Editing a minibinder against Cas2

The target was the bacterial CRISPR-associated endoribonuclease Cas2.

Target sequence: MRYEALRLLCFFDLPMESKDEKRIYRNFRKELISNGFEMLQFSVYYRTCPNRSFANKFYKKLKMSNLPAGNVRLLAVTEKQFSEMTLIIGGKTKQEEIVSDNKLVAI

Starting binder sequence: SDELYSEMRSYVKKNAKSADEAKAIVASFYQEARSNGASSRMLNMILILFLEIGAEGEELDEALEEANQ

Modelled complex:
Amino acid sequence: MRYEALRLLCFFDLPMESKDEKRIYRNFRKELISNGFEMLQFSVYYRTCPNRSFANKFYKKLKMSNLPAGNVRLLAVTEKQFSEMTLIIGGKTKQEEIVSDNKLVAI
Amino acid sequence: SDELYSEMRSYVKKNAKSADEAKAIVASFYQEARSNGASSRMLNMILILFLEIGAEGEELDEALEEANQ
Repeated sequence: MRYEALRLLCFFDLPMESKDEKRIYRNFRKELISNGFEMLQFSVYYRTCPNRSFANKFYKKLKMSNLPAGNVRLLAVTEKQFSEMTLIIGGKTKQEEIVSDNKLVAI
Repeated sequence: SDELYSEMRSYVKKNAKSADEAKAIVASFYQEARSNGASSRMLNMILILFLEIGAEGEELDEALEEANQ
């Protein structure tokens, strides 16, 4: 038994070629936002998640959205997993670290 | 694709000696792919793998903590 705060991550890959596809894409983003999700990066959204039961209910809600094409993946992860992932996304390479240090020293 | 995901996962399982090493290997996959201009689809697939490898490590660590309590 353990208490655990979770983050709910939504990765989606929806087509945006046609007018209808663009409308479906925009409406899906709006639905995520109205359900408390925030953008992490292109096609990756996240929110707080109190427990896995909540995540499962939301998963069922998304499956009932009846998207005609594309993929949507929903992952419930720990705060530690989320933090490690965000370090990778926002992390600097050794070259990027050198540039940042020089920027601080310049003038 | 599912085949590339499986290949990366197999490589990590075969070559990593610890959960931390497994995470480092997948992180290096992400950085290399990003440097090479990989698509958002590819980068997101690697992130999903990172999260799944991390979950395996977290389960082990939590089991150890519960046993010691």

All structures, and all gains or losses in binding, were computed rather than measured.

1. D2L/E7L/E59A improved the modelled interface, and this mutant replaced the starting binder as the incumbent, the design on which further edits were made. Positions 2 and 7, in helix 1, had no steady target contact before or after. In helix 3, E59 had also lacked a partner, whereas A59 formed a backbone hydrogen bond with target R52. The pose shifted, pairing binder E58 with target R52 and bringing binder A63 and L64 against target R73 and L62, respectively. Position 59 was the likeliest contributor, although it was not tested alone.

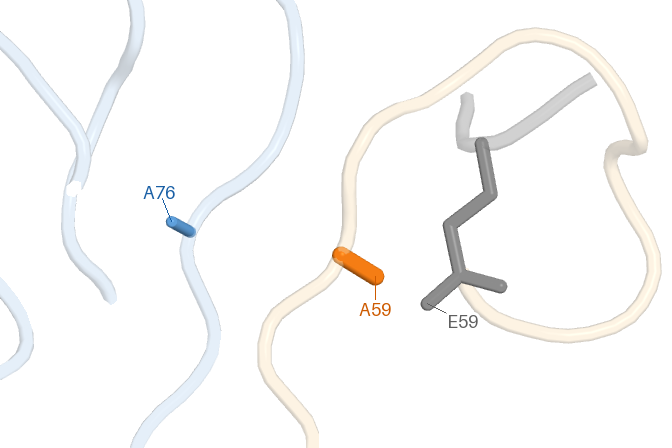
E59A near target A76, with the old side chain in gray, the new one in orange and the target in blue. Each close-up shows one of several predicted models, with close polar atoms joined by dashes; the description keeps to bonds found in a majority of the models.

2. E62V left the modelled interaction about as strong, and the incumbent stayed. In helix 3, E62 had rested on target Y59 and shared a backbone hydrogen bond with target L74; valine only grazed target L75 and A76. Binder E58 lost its salt bridge while binder S35 reached target T93, so losses and gains may have offset each other.

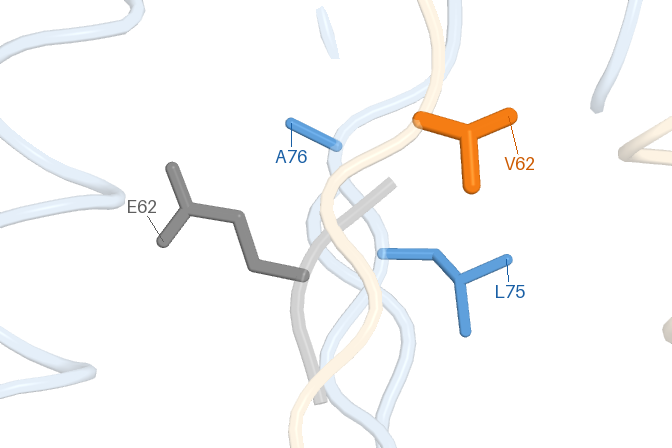
E62V beside target L75 and A76.

3. R41D/I48Y/L64K was predicted to destabilize the complex severely and was discarded. No reliable pose emerged, leaving only the old helix 3 contacts as clues. R41 had formed a salt bridge with target D13, which aspartate would tend to repel. I48 had lain against target F11 and R73, and L64 against target Y59, L62, K63 and V72. Added bulk at 48 or charge at 64 could also have done the damage.

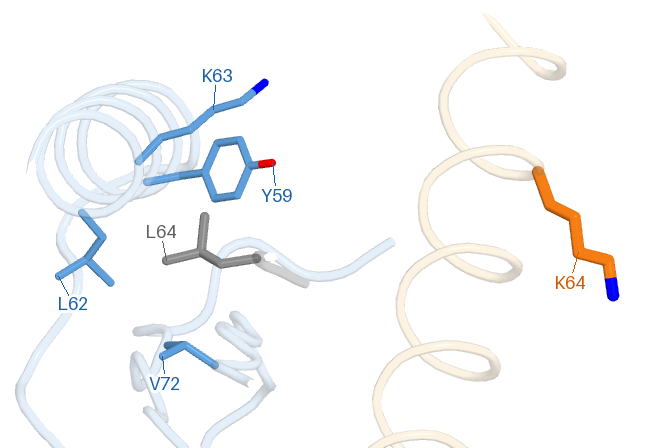
L64K with target Y59, L62, K63 and V72.

4. With E66S, predicted stability was essentially unchanged, and the edit was not kept. Near the end of helix 3, glutamate had touched target G70, whereas serine brushed target V72. The binder shifted and its E58 parted from target R52, again at no evident net cost, suggesting that this salt bridge contributed little.

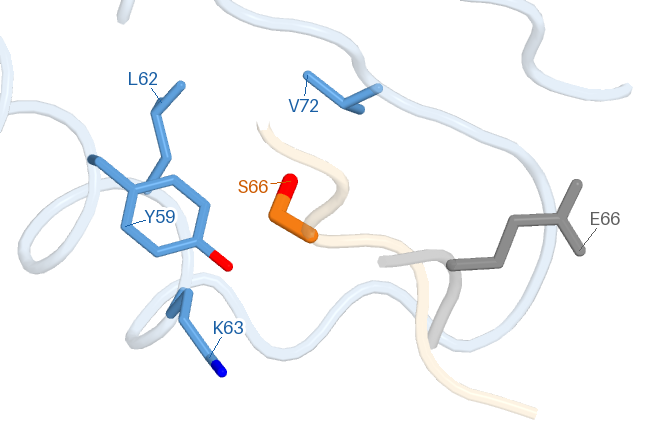
E66S with target Y59, L62, K63 and V72.

5. The modelled interface deteriorated sharply with K23Y/E58H/L64Q, so the incumbent stood. The mutant could not be placed with confidence. Its edits removed the charges that had paired K23, in helix 2, with target E84 and binder E58 with target R52, and put a polar amide where leucine had lain against target Y59, L62 and V72. Their separate costs could not be resolved.

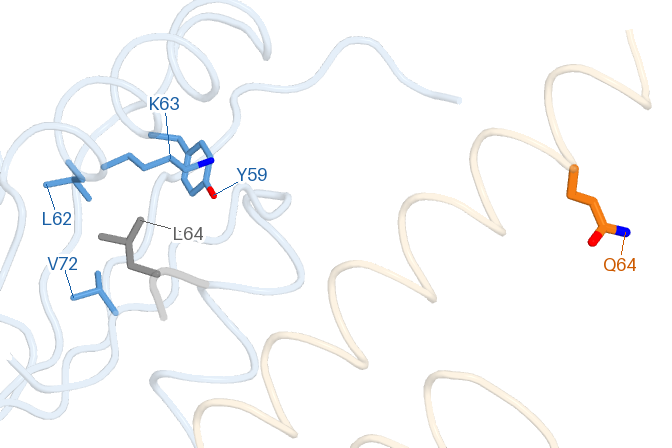
L64Q among target Y59, L62, K63 and V72.

6. L47E made the modelled interaction much weaker and was rejected. L47, in helix 3, had nestled against target F11 and I89, and this single edit was enough to leave the binder without a dependable pose. Glutamate probably suited the site poorly because burying a carboxylate strips away its water, and these nonpolar neighbours offered nothing in return.

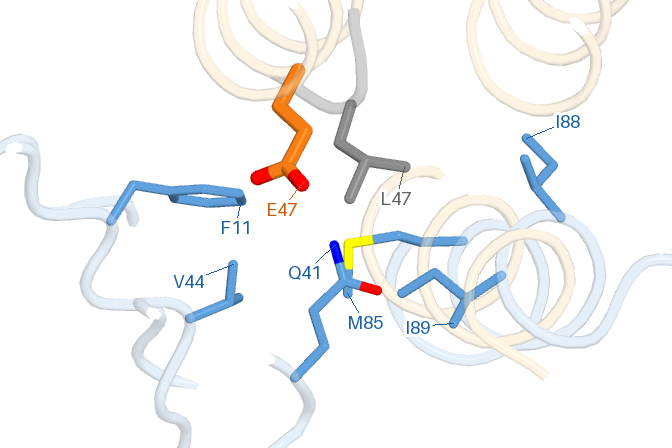
L47E facing target F11, M85, I88 and I89.

7. Q31E/A59E/A67L was predicted to destabilize the complex and was set aside. In helix 2, Q31 had hydrogen-bonded to the backbone of target I88; glutamate, lacking the amide donor, only skimmed target I88 and G91. Binder position 59 lost its bond to target R52, and position 67 its contact with target P68. The pose moved, and the contacts that binder E58, A63 and L64 had gained in mutant 1 disappeared, consistent with a role for A59 in that arrangement.

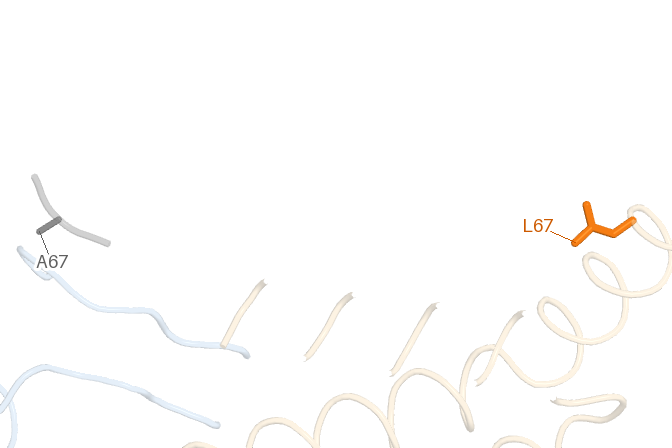
A67L, with no target residue near enough to be drawn.

8. With R41P/E58D/L60E the modelled interaction got stronger, and all three helix 3 edits were carried forward. P41 still touched target D13 but gave up the salt bridge. In a shifted pose, D58 paired with target K80, whereas E58 had paired with target R52, and E60 lost the faint contacts of the leucine. Binder Y30 gained a hydrogen bond to target Q41 and contact with target I89, while binder L47 reached target I88. Binder N44 released target Q41, and binder A63 and L64 left target R73 and L62. Better seating around target I88 and I89 may have outweighed these losses, but no one edit could be credited.

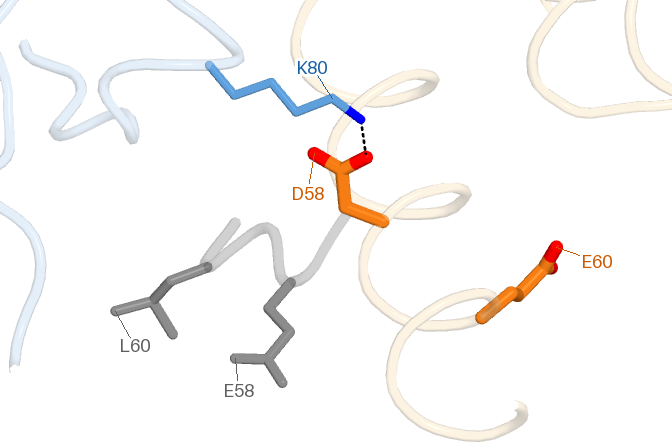
E58D/L60E shown with target K80.

9. L47Y/F50V/D58E caused the modelled interface to deteriorate greatly, and the incumbent was retained. No trustworthy arrangement was found. Tyrosine may have crowded the site of L47 against target F11, I88 and I89, while valine was probably too short to replace the F50 ring across target E84, M85 and I88. D58E lengthened the partner of target K80, though earlier incumbents had tolerated glutamate there.

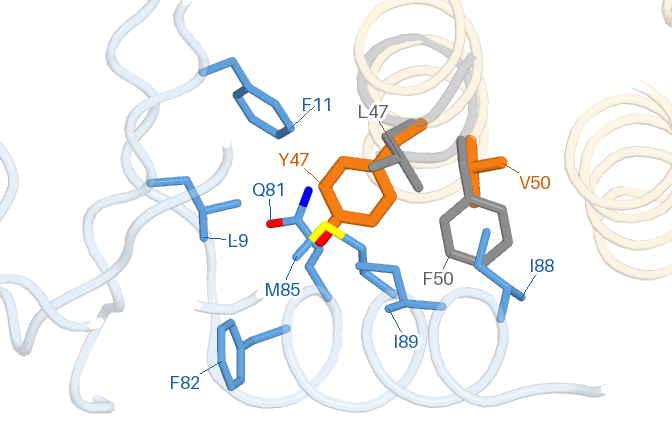
L47Y/F50V with target L9, F11, M85, I88 and I89.

10. G54A was predicted to stabilize the complex, and the mutant became the incumbent. Glycine, in helix 3, had made no lasting target contact; alanine lightly touched target Q81 and E84. Target Q81 exchanged a backbone hydrogen bond with binder L51 for a hydrogen bond with binder D58, which lost its packing against target K80 but kept the salt bridge. The methyl group may have filled a small gap, and alanine's greater preference for helices may also have helped.

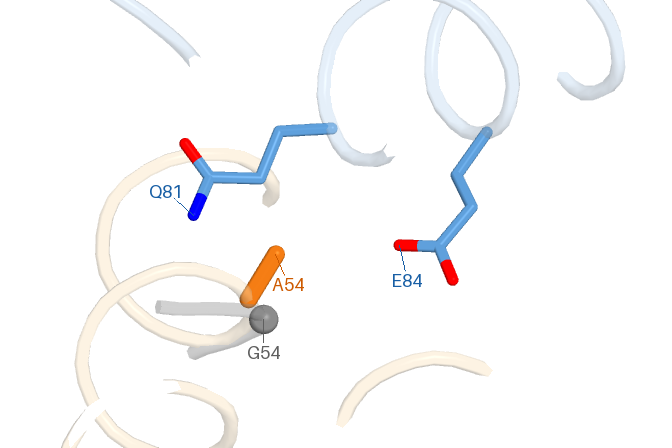
G54A beside target Q81 and E84.

11. A54I made the modelled interaction far weaker, so alanine remained. Isoleucine pressed more fully against target Q81 and E84, but binder A27 lost contact with target I88. Taken with mutant 10, this suggested room for a methyl group at position 54, whereas a larger, branched side chain disturbed the fit elsewhere.

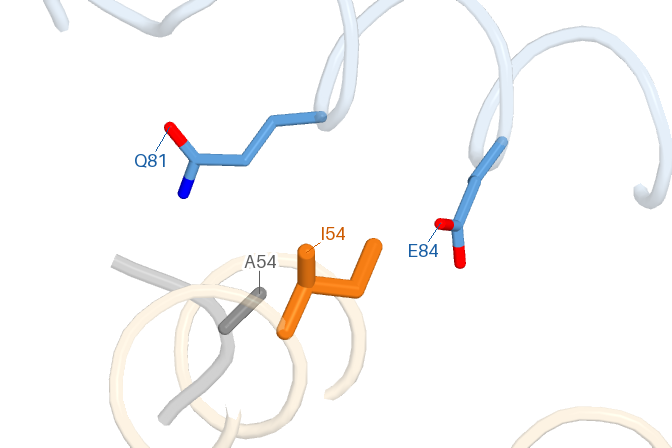
A54I beside target Q81 and E84.

12. The modelled interface deteriorated steeply with A27K/Q31W/N44V, which was dropped. In helix 2, K27 still met target I88, while W31 lay against target G91 and K92 in place of the hydrogen bond to the I88 backbone. In helix 3, V44 kept contact with target F11 but lost the asparagine's hydrogen bond to target S43. The pose shifted, separating binder L47 from target F11 and binder I48 from target L75. The new packing apparently did not repay these losses.

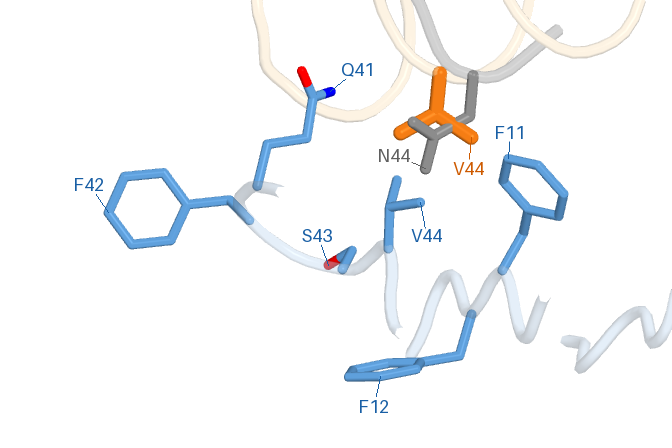
N44V with target F11, Q41, F42 and S43.

13. Y30A/I48Y/D58H was predicted to destabilize the complex greatly and was not adopted. Its pose was uncertain. Alanine removed the helix 2 tyrosine that had bonded to target Q41 and covered target I88, and histidine removed the carboxylate that had engaged target K80 and Q81. Tyrosine may have been too bulky for the site of I48 on target F11, R73 and L75, but, as in mutant 3, other edits obscured its effect.

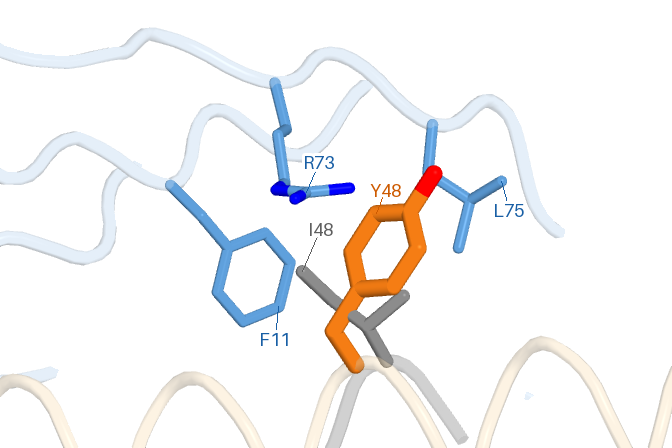
I48Y facing target F11, R73 and L75.

14. L2S had no appreciable effect on the modelled interaction, and the incumbent kept its leucine. Neither side chain at this helix 1 position made steady contact with the target, which suggested that the leucine itself had mattered little in mutant 1.

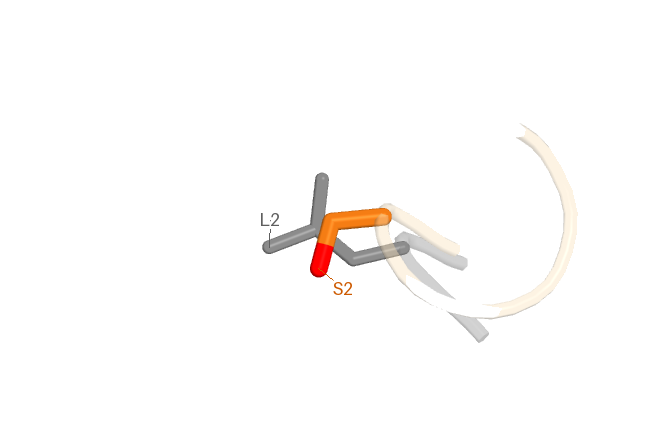
L2S, with no target residue within drawing range.

15. With P41K/I48K/F50I the modelled interaction got much weaker, and the mutant was discarded. It had no well-defined placement. Lysine at 48 would bring positive charge to target F11 and L75, close to the like charge of target R73, and isoleucine at 50 would lack the broad ring that had covered target M85 and I88. Lysine at 41 seemed less suspect, since arginine there had once paired with target D13.

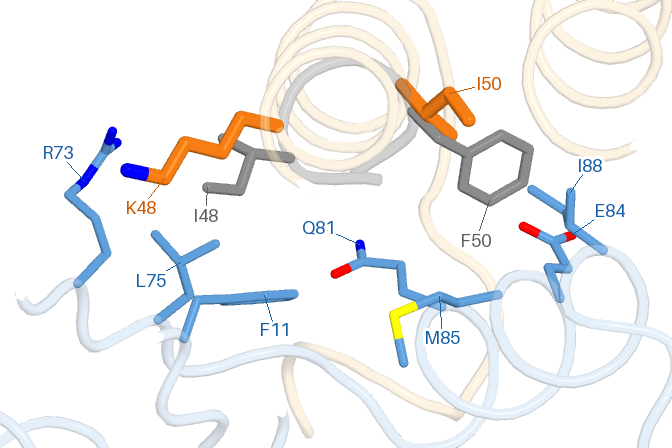
I48K/F50I with target F11, R73, L75, M85 and I88.

16. K23H/A27I/N44W brought a large predicted destabilization, leaving the incumbent in place. The modelling gave no convincing pose. Histidine replaced the lysine paired with target E84, isoleucine enlarged a small residue facing target I88, and tryptophan replaced a compact amide beside target F11 and S43. Crowding and a lost salt bridge were both plausible causes.

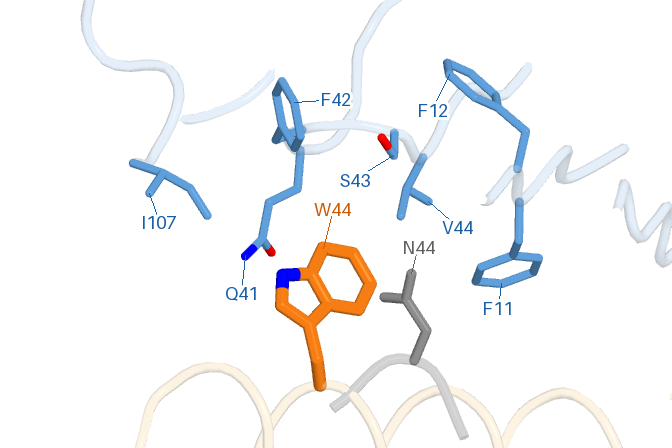
N44W with target F11, Q41, F42, S43 and I107.

17. R34K/S40A/N44A weakened the modelled interaction and was not kept. K34, in helix 2, preserved the hydrogen bond to the backbone of target I89, and A40, in helix 3, still rested on target F42. A44 stayed against target F11 but lost the bond to target S43, while binder L47 and I48 lost contact with target F11 and R73, respectively. As in mutant 12, replacing N44 coincided with looser packing nearby, although that edit was never isolated.

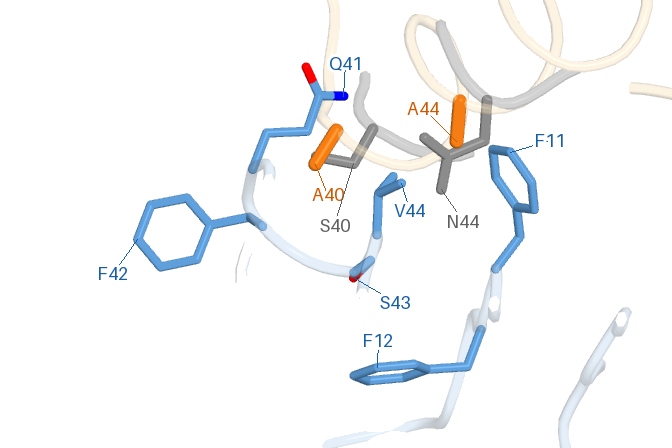
S40A/N44A with target F11, Q41, F42 and S43.

The best design was mutant 10, which carried D2L/E7L/R41P/G54A/E58D/E59A/L60E. Its interface was modelled with confidence, and its predicted interaction was far stronger than that of the starting binder.

Final binder sequence: SLELYSLMRSYVKKNAKSADEAKAIVASFYQEARSNGASSPMLNMILILFLEIAAEGDAEDEALEEANQ

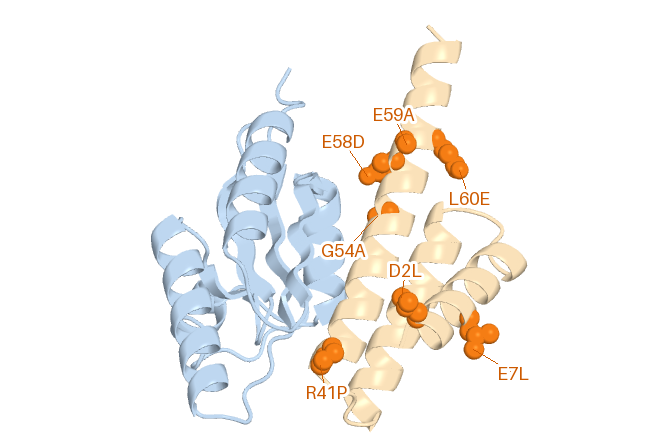
The final complex, with the target in pale blue, the binder in pale orange and the side chains that differ from the start as orange spheres.

The predictions favored a nonpolar face on binder helix 3, with L47, I48, F50 and L51 covering target F11, L75, V77, M85, I88 and I89, supported by a small A27 and an aromatic Y30 from helix 2. Single edits gave the clearest lessons: position 47 suited leucine far better than glutamate, and position 54 preferred alanine to both glycine and isoleucine.

Around this core, the favored design placed polar side chains. Binder Y30 and N44 hydrogen-bonded to target Q41 and S43, binder Q31 and R34 to the backbone of target I88 and I89, and binder K23 and D58 paired with target E84 and K80. Binder S40 and P41 rested on target F42 and D13. Evidence for these positions came only from combined edits.

The predictions argued most directly against a carboxylate at binder position 47 and a bulky side chain at 54. More tentatively, they disfavored added bulk or charge at 48, loss of the rings at 30 and 50, and loss of the amides at 31 and 44.